# Mutating a minibinder against a GNAT family N-acetyltransferase

The target is a GNAT family N-acetyltransferase from Streptomyces.

Target sequence: MDGTVSWYRETKANGRHRAELRKLMVHPAARGRGTARALLAEAESAATRAGVVLLFLDTETGSGAERVYRSAGWTEAGTIPDYATDPEGWLHPTTLFYKQLGRAHR

Starting binder sequence: GRIYTVTPDNLDAFIAKYSDYFEREGVSPEEIRKKFEEIGAVFIFEPDGEELSDEFLRFFLDNVLN

Every structure here is computed, and every effect on binding is a prediction from the modelled interface rather than a measurement.

## Isoleucine 39 to tyrosine, glutamate 55 to alanine, phenylalanine 56 to tyrosine

Q: Is this triple mutant of the binder worth pursuing?

A: No, it is predicted to bind worse, so the starting design remains the parent. Tyr39 keeps the loop's contact with target Tyr8. In the binder's third helix, Ala55 lets go of target Met1, while Tyr56 trades packing on Gly3 for a hydrogen bond to the Asp2 backbone. Backbone bonds between binder and target strands also rearrange. No single mutation can be blamed.

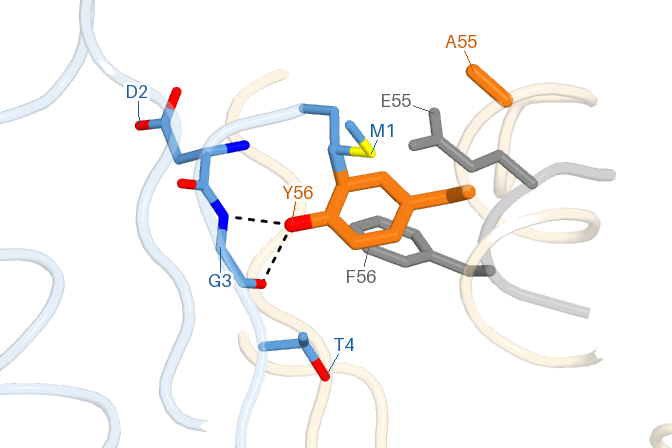
Phenylalanine 56 to tyrosine and glutamate 55 to alanine near target Met1 to Thr4, with old side chains gray, new ones orange and target residues blue. Throughout, dashed lines are the polar contacts of just the one model drawn; the description keeps to bonds found in a majority of the models.

## Glutamate 46 to alanine

Q: Does glutamate 46 to alanine make a better binder?

A: No, a far worse one in the prediction. Glu46, on the binder's second strand, pairs its backbone with target Asp2 and Gly3 and leans on Asp2 despite their like charges. Removing that repulsion might seem helpful, but the mutant finds no reliable placement. Alanine's weaker preference for strands may contribute.

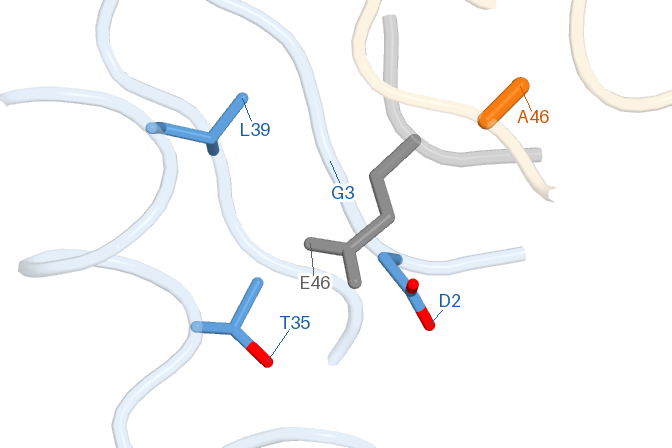
Glutamate 46 to alanine, with target Asp2, Gly3, Thr35 and Leu39.

## Glutamate 38 to asparagine, glycine 40 to serine, phenylalanine 56 to aspartate

Q: Does this triple mutant show enhanced affinity over the parent?

A: Yes, predicted affinity is enhanced, and it becomes the parent. The binder shifts, and its second strand pairs differently: Ser40 and Ala41 form backbone bonds with target Trp7, and Phe43 with target Val5. Ser40 also rests against Trp7 and bonds to the Arg9 backbone. Asp56 gives up target Gly3 but adds a hydrogen bond to the Met1 backbone. Loop position 38 now grazes target Tyr8 instead of Thr11. The new pairing may explain the gain, but the mutations share the credit.

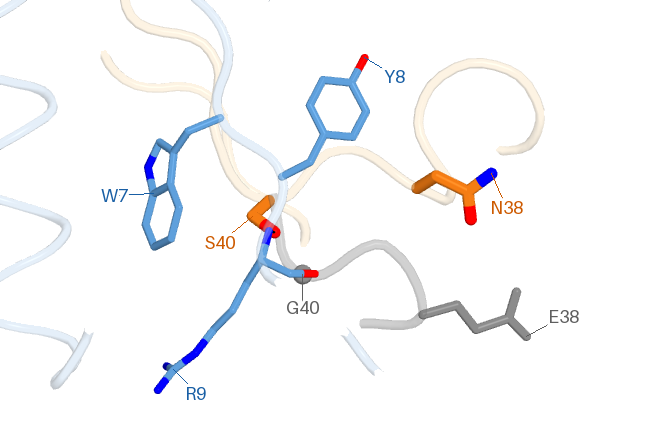
Glycine 40 to serine and glutamate 38 to asparagine, with target Trp7, Tyr8 and Arg9.

## Asparagine 63 to methionine

Q: Is the asparagine 63 to methionine mutant worth pursuing?

A: No, it is expected to bind far worse. Asn63, in the third helix, touches target Met25 and makes a backbone hydrogen bond to Lys23. Methionine keeps the bond but leaves Met25 for target Thr4, Val5, Ser6 and Lys23. Meanwhile binder Ile44 and Glu46 lose target Met1, and binder Val64 loses Thr4. The longer side chain may unsettle its neighbours.

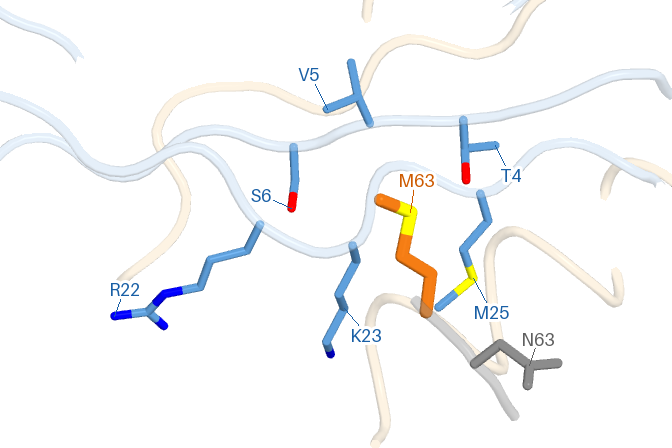
Asparagine 63 to methionine, with target Thr4, Val5, Ser6, Lys23 and Met25.

## Glutamate 55 to aspartate

Q: Does glutamate 55 to aspartate improve the binder?

A: No, predicted binding is about the same, and the parent stays. In the shifted arrangement, neither residue at this helix position holds a lasting contact with the target, and the charge is conserved.

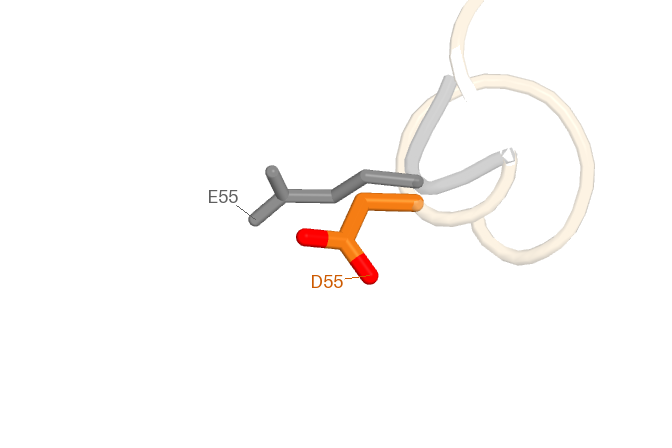
Glutamate 55 to aspartate, with no target residue close enough to draw.

## Glutamate 37 to lysine

Q: Does the glutamate 37 to lysine mutant show enhanced affinity?

A: Yes, computed affinity rises, and Lys37 is carried into the new parent. Neither side chain at this loop position steadily touches the target, so contacts do not explain the gain. Reversing the charge might favorably alter the electrostatics of an acidic binder.

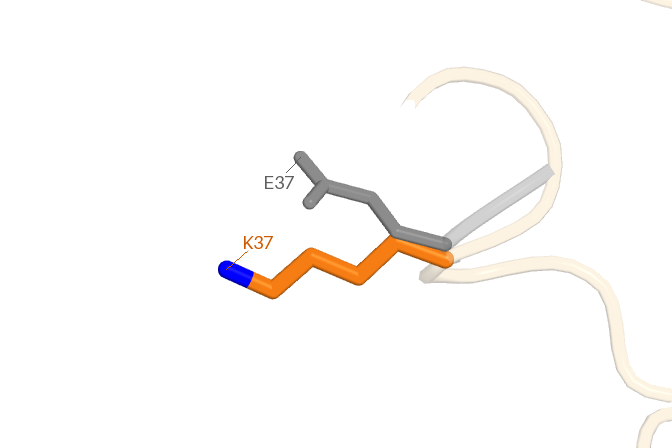
Glutamate 37 to lysine, with no target residue within drawing range.

## Proline 8 to glutamine

Q: Is the proline 8 to glutamine mutant worth pursuing?

A: Not for binding, which is essentially unchanged in the prediction, so Pro8 stays. This position in the binder's first helix has no stable contact with the target before or after.

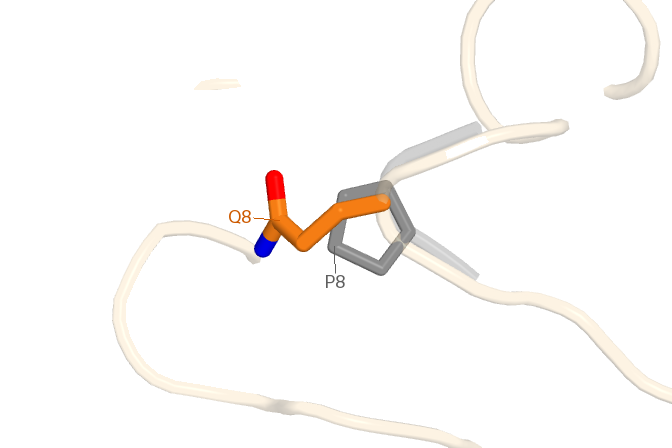
Proline 8 to glutamine, with no target residue near enough to show.

## Phenylalanine 43 to tryptophan

Q: Does phenylalanine 43 to tryptophan make a better binder?

A: No, the model makes it far worse. From the second strand, Phe43 lies against target strand residues Val5 and Trp7 and helix residues Glu42, Ala43 and Ala46. Tryptophan keeps all these partners and the backbone bond to Val5, so the contacts offer no explanation. Its larger ring may fit poorly between strand and helix.

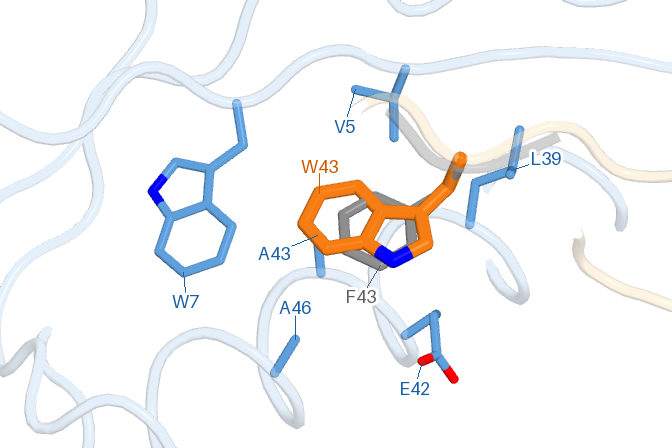
Phenylalanine 43 to tryptophan, with target Val5, Trp7, Glu42, Ala43 and Ala46.

## Asparagine 38 to leucine

Q: Does the asparagine 38 to leucine mutant gain affinity over the parent?

A: No, predicted affinity is diminished. Both residues sit against target Tyr8 in this parent. Elsewhere, the binder's third helix gains contacts with target His27 and a bond from Asn63 to Thr4, but Asn63 loses Met25, Val64 loses Thr4, and binder Glu46 loses its bond to Met1. Asparagine may support a loop shape that leucine does not.

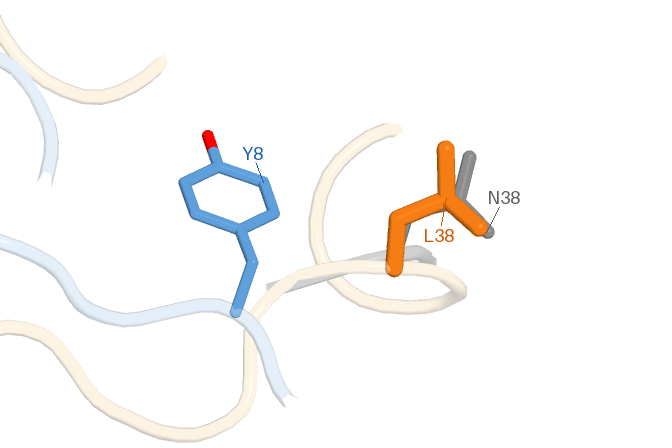
Asparagine 38 to leucine, with target Tyr8.

## Phenylalanine 43 to asparagine

Q: Is the phenylalanine 43 to asparagine mutant worth pursuing?

A: No, it is predicted to bind far worse. Asn43 holds on to target Val5 but loses Trp7 and the helix residues Glu42, Ala43 and Ala46. Binder Phe59 gains contacts, while binder Glu46 and Asp56 lose their bonds to target Met1. Asparagine is probably too short to span the gap to the helix.

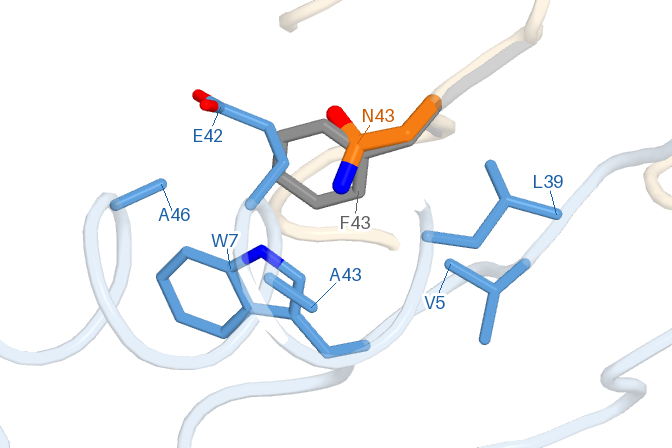
Phenylalanine 43 to asparagine, with target Val5, Trp7, Glu42, Ala43 and Ala46.

## Leucine 65 to phenylalanine

Q: Does leucine 65 to phenylalanine improve the binder?

A: No, modelled binding is worse. Neither residue in the binder's tail makes steady target contact, so the effect seems indirect. Binder Phe45 loses its backbone bond to target Asp2, Ala41 loses its packing on Trp7, and binder Asp56 comes close to the like-charged Asp2.

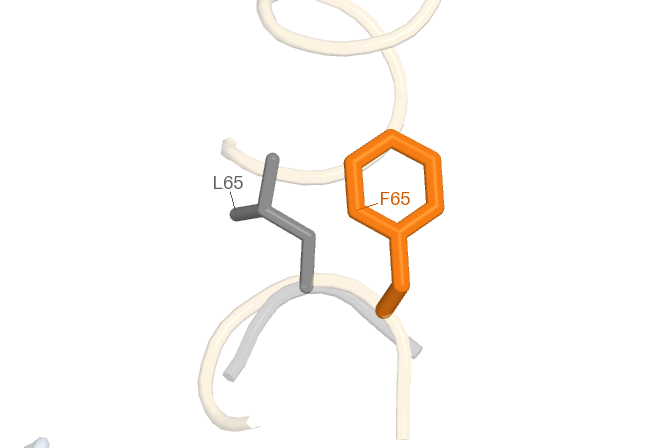
Leucine 65 to phenylalanine, with no target residue close enough to draw.

## Asparagine 38 to tyrosine, isoleucine 39 to threonine, asparagine 66 to threonine

Q: Does this triple mutant show enhanced affinity?

A: No, predicted affinity is greatly diminished. Tyr38 only brushes target Tyr8, although Thr39 still rests on it. At the binder's end, Thr66 lacks the backbone bond that Asn66 makes to target Lys23, and binder Val64 loses both Lys23 and Thr4. Two regions loosen together, so the cause cannot be narrowed to one mutation.

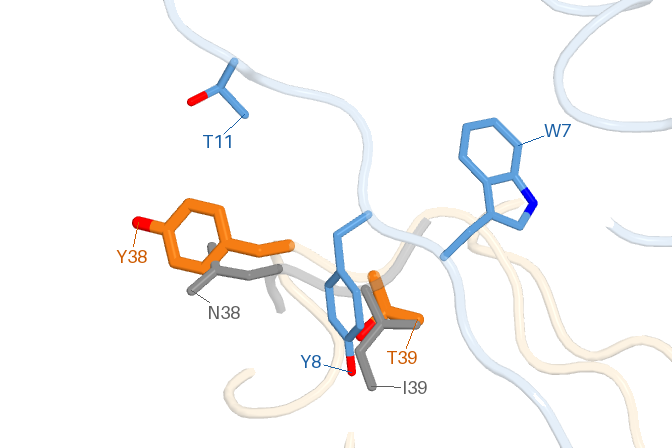
Isoleucine 39 to threonine and asparagine 38 to tyrosine, with target Trp7, Tyr8 and Thr11.

## Phenylalanine 43 to glutamine, phenylalanine 45 to leucine, aspartate 56 to glutamine

Q: Is this triple mutant worth pursuing?

A: No, it is expected to bind worse. Gln43 keeps target Val5, Glu42 and Ala43 but loses Trp7 and Ala46. Leu45 keeps the strand pairing and target Thr35 and Leu39, exchanging Ala38 for Asp2. Gln56 touches target Met1 without bonding to its backbone. Each mutation gives something up, and this mutant alone cannot say which loss matters.

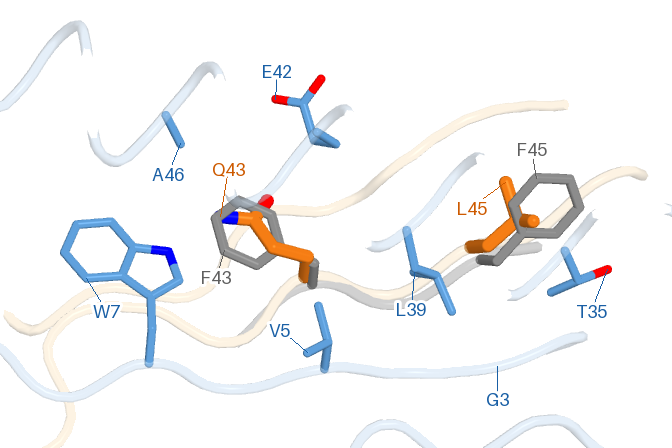
Phenylalanine 43 to glutamine and phenylalanine 45 to leucine, with target Val5, Trp7, Thr35, Leu39 and Glu42.

## Alanine 41 to arginine

Q: Does alanine 41 to arginine make a better binder?

A: No, a worse one by prediction. Both residues on the second strand pair with the backbone of target Trp7 and lie against that residue, so the contacts do not account for the drop. A small, uncharged side chain may sit more easily beside the ring.

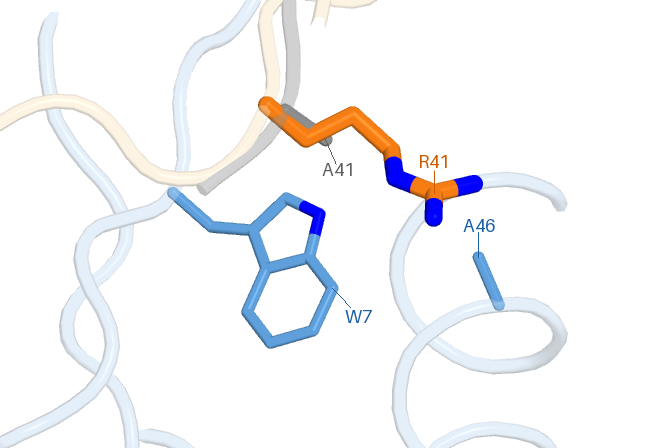
Alanine 41 to arginine, with target Trp7 and Ala46.

## Alanine 41 to aspartate, aspartate 56 to tyrosine, leucine 65 to lysine

Q: Does this triple mutant gain affinity over the parent?

A: No, computed affinity falls sharply. Asp41 adds a hydrogen bond to target Trp7. Tyr56 reaches target Thr4 and bonds to the backbone of Asp2 and Gly3 instead of Met1, while Lys65 makes no lasting contact. Binder Ile44, Asn63 and Val64 lose target Met1, Met25 and Thr4, respectively. The new bonds apparently do not compensate, though no mutation is isolated.

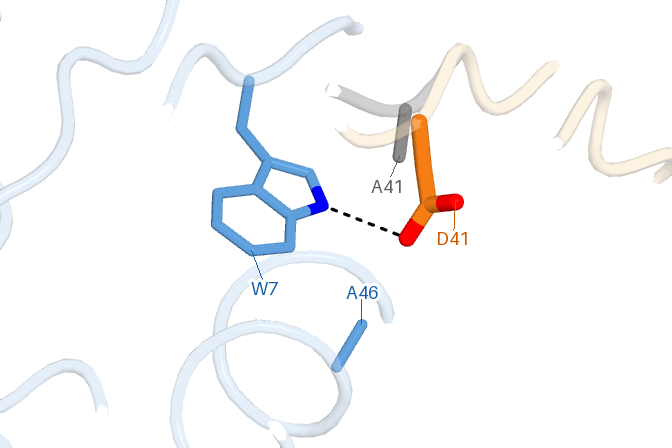
Alanine 41 to aspartate, with target Trp7 and Ala46.

## Asparagine 63 to aspartate

Q: Is the asparagine 63 to aspartate mutant worth pursuing?

A: No, it is predicted to bind far worse. Asp63 keeps target Lys23 and Met25 and adds hydrogen bonds to Thr4 and Ser6. Yet, as with methionine here, binder Val64 loses Thr4 and Glu46 loses Met1. Both replacements turn toward the target strand, perhaps displacing the helix. Partly burying a charge could add to the cost.

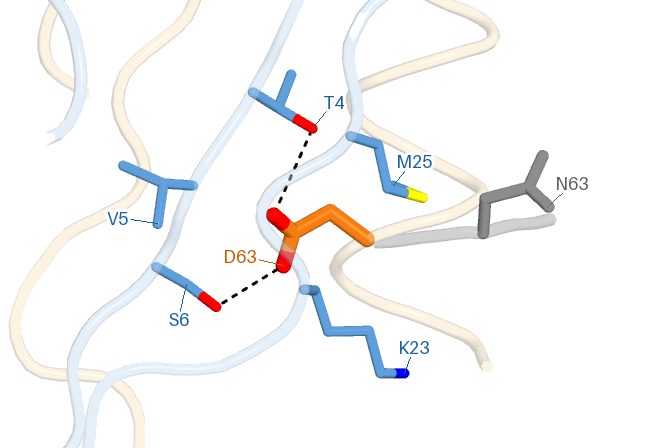
Asparagine 63 to aspartate, with target Thr4, Ser6, Lys23 and Met25.

## Asparagine 38 to valine

Q: Does asparagine 38 to valine improve the binder?

A: No, modelled binding is worse. Valine still touches target Tyr8. Binder Glu55 and Asn63 gain hydrogen bonds, but the distant contacts with target Met1, Met25 and Thr4 that leucine loses disappear again. This supports the inference that a hydrophobic residue here disturbs how the binder sits.

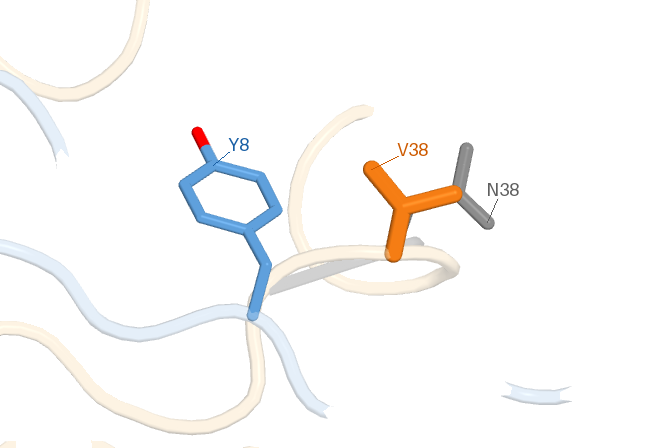
Asparagine 38 to valine, with target Tyr8.

## Phenylalanine 45 to threonine

Q: Does the phenylalanine 45 to threonine mutant show enhanced affinity?

A: No, predicted affinity is diminished. Phe45 reaches from the second strand to cover target helix residues Thr35, Ala38 and Leu39. Threonine keeps the backbone pairing and adds a bond to target Gly3, but on the helix it touches only Leu39. That bond probably cannot replace the broad hydrophobic cover.

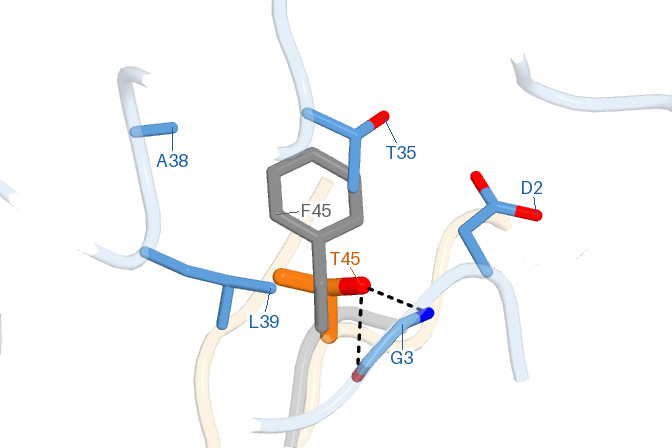
Phenylalanine 45 to threonine, with target Asp2, Gly3, Thr35, Ala38 and Leu39.

## Phenylalanine 43 to glutamine

Q: Is the phenylalanine 43 to glutamine mutant worth pursuing?

A: Yes, it is predicted to bind better, and it becomes the parent. Gln43 loses target Trp7 and Ala46 but keeps Val5 and, unlike asparagine, reaches Glu42 and Ala43. Lost contacts do not explain a gain, but a slim polar side chain may suit the space beside target Glu42 better than a ring. The earlier triple mutant containing Gln43 therefore probably suffers from Leu45, Gln56 or both.

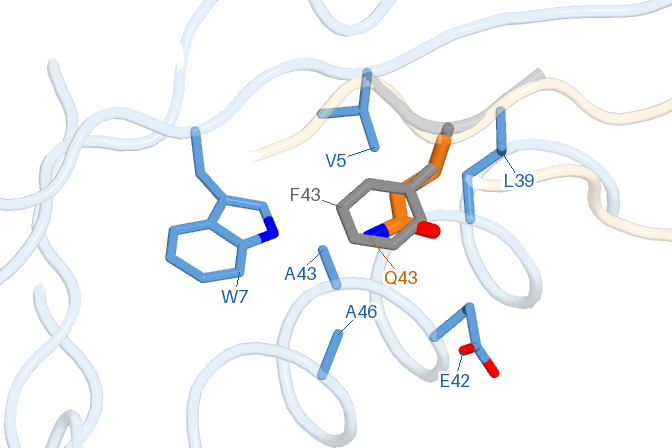
Phenylalanine 43 to glutamine, with target Val5, Trp7, Glu42, Ala43 and Ala46.

## What the target wants from a binder

The best design carries Lys37, Asn38, Ser40, Gln43 and Asp56. It is predicted to bind far better than the starting design, with a confidently modelled interface.

Final binder sequence: GRIYTVTPDNLDAFIAKYSDYFEREGVSPEEIRKKFKNISAVQIFEPDGEELSDEDLRFFLDNVLN

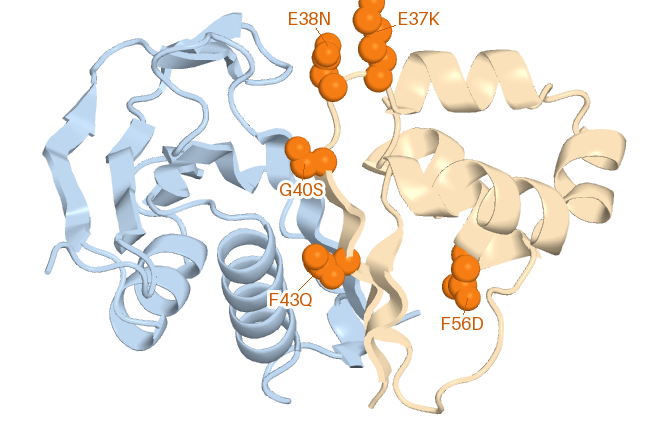
The final complex, with the target pale blue, the binder pale orange and the side chains that differ from the start as orange spheres.

The predictions favor a binder strand that pairs with the target's first strand: Ser40 and Ala41 with target Trp7, Gln43 with Val5, and Phe45 with Asp2 and Gly3. Along it, they prefer a small neutral residue at 41, glutamine's reach without extra bulk at 43, and a large hydrophobic group at 45 over target Thr35, Ala38 and Leu39. Binder Ile3 also lies against that target helix, and Ile39 against target Tyr8.

In the binder's third helix, Asp56 and Phe59 hold target Met1, while Asn63 and Val64 engage target Lys23, Met25 and Thr4. The predictions favor keeping asparagine at 63 and, in the loop before the pairing strand, lysine at 37 and asparagine at 38.

They disfavor tryptophan or asparagine at binder position 43, threonine at 45, arginine at 41, hydrophobic residues at 38, methionine or aspartate at 63, phenylalanine at 65 and, at least in the starting design, alanine at 46. Extra contacts at one position often accompany worse predicted binding when established contacts elsewhere are lost.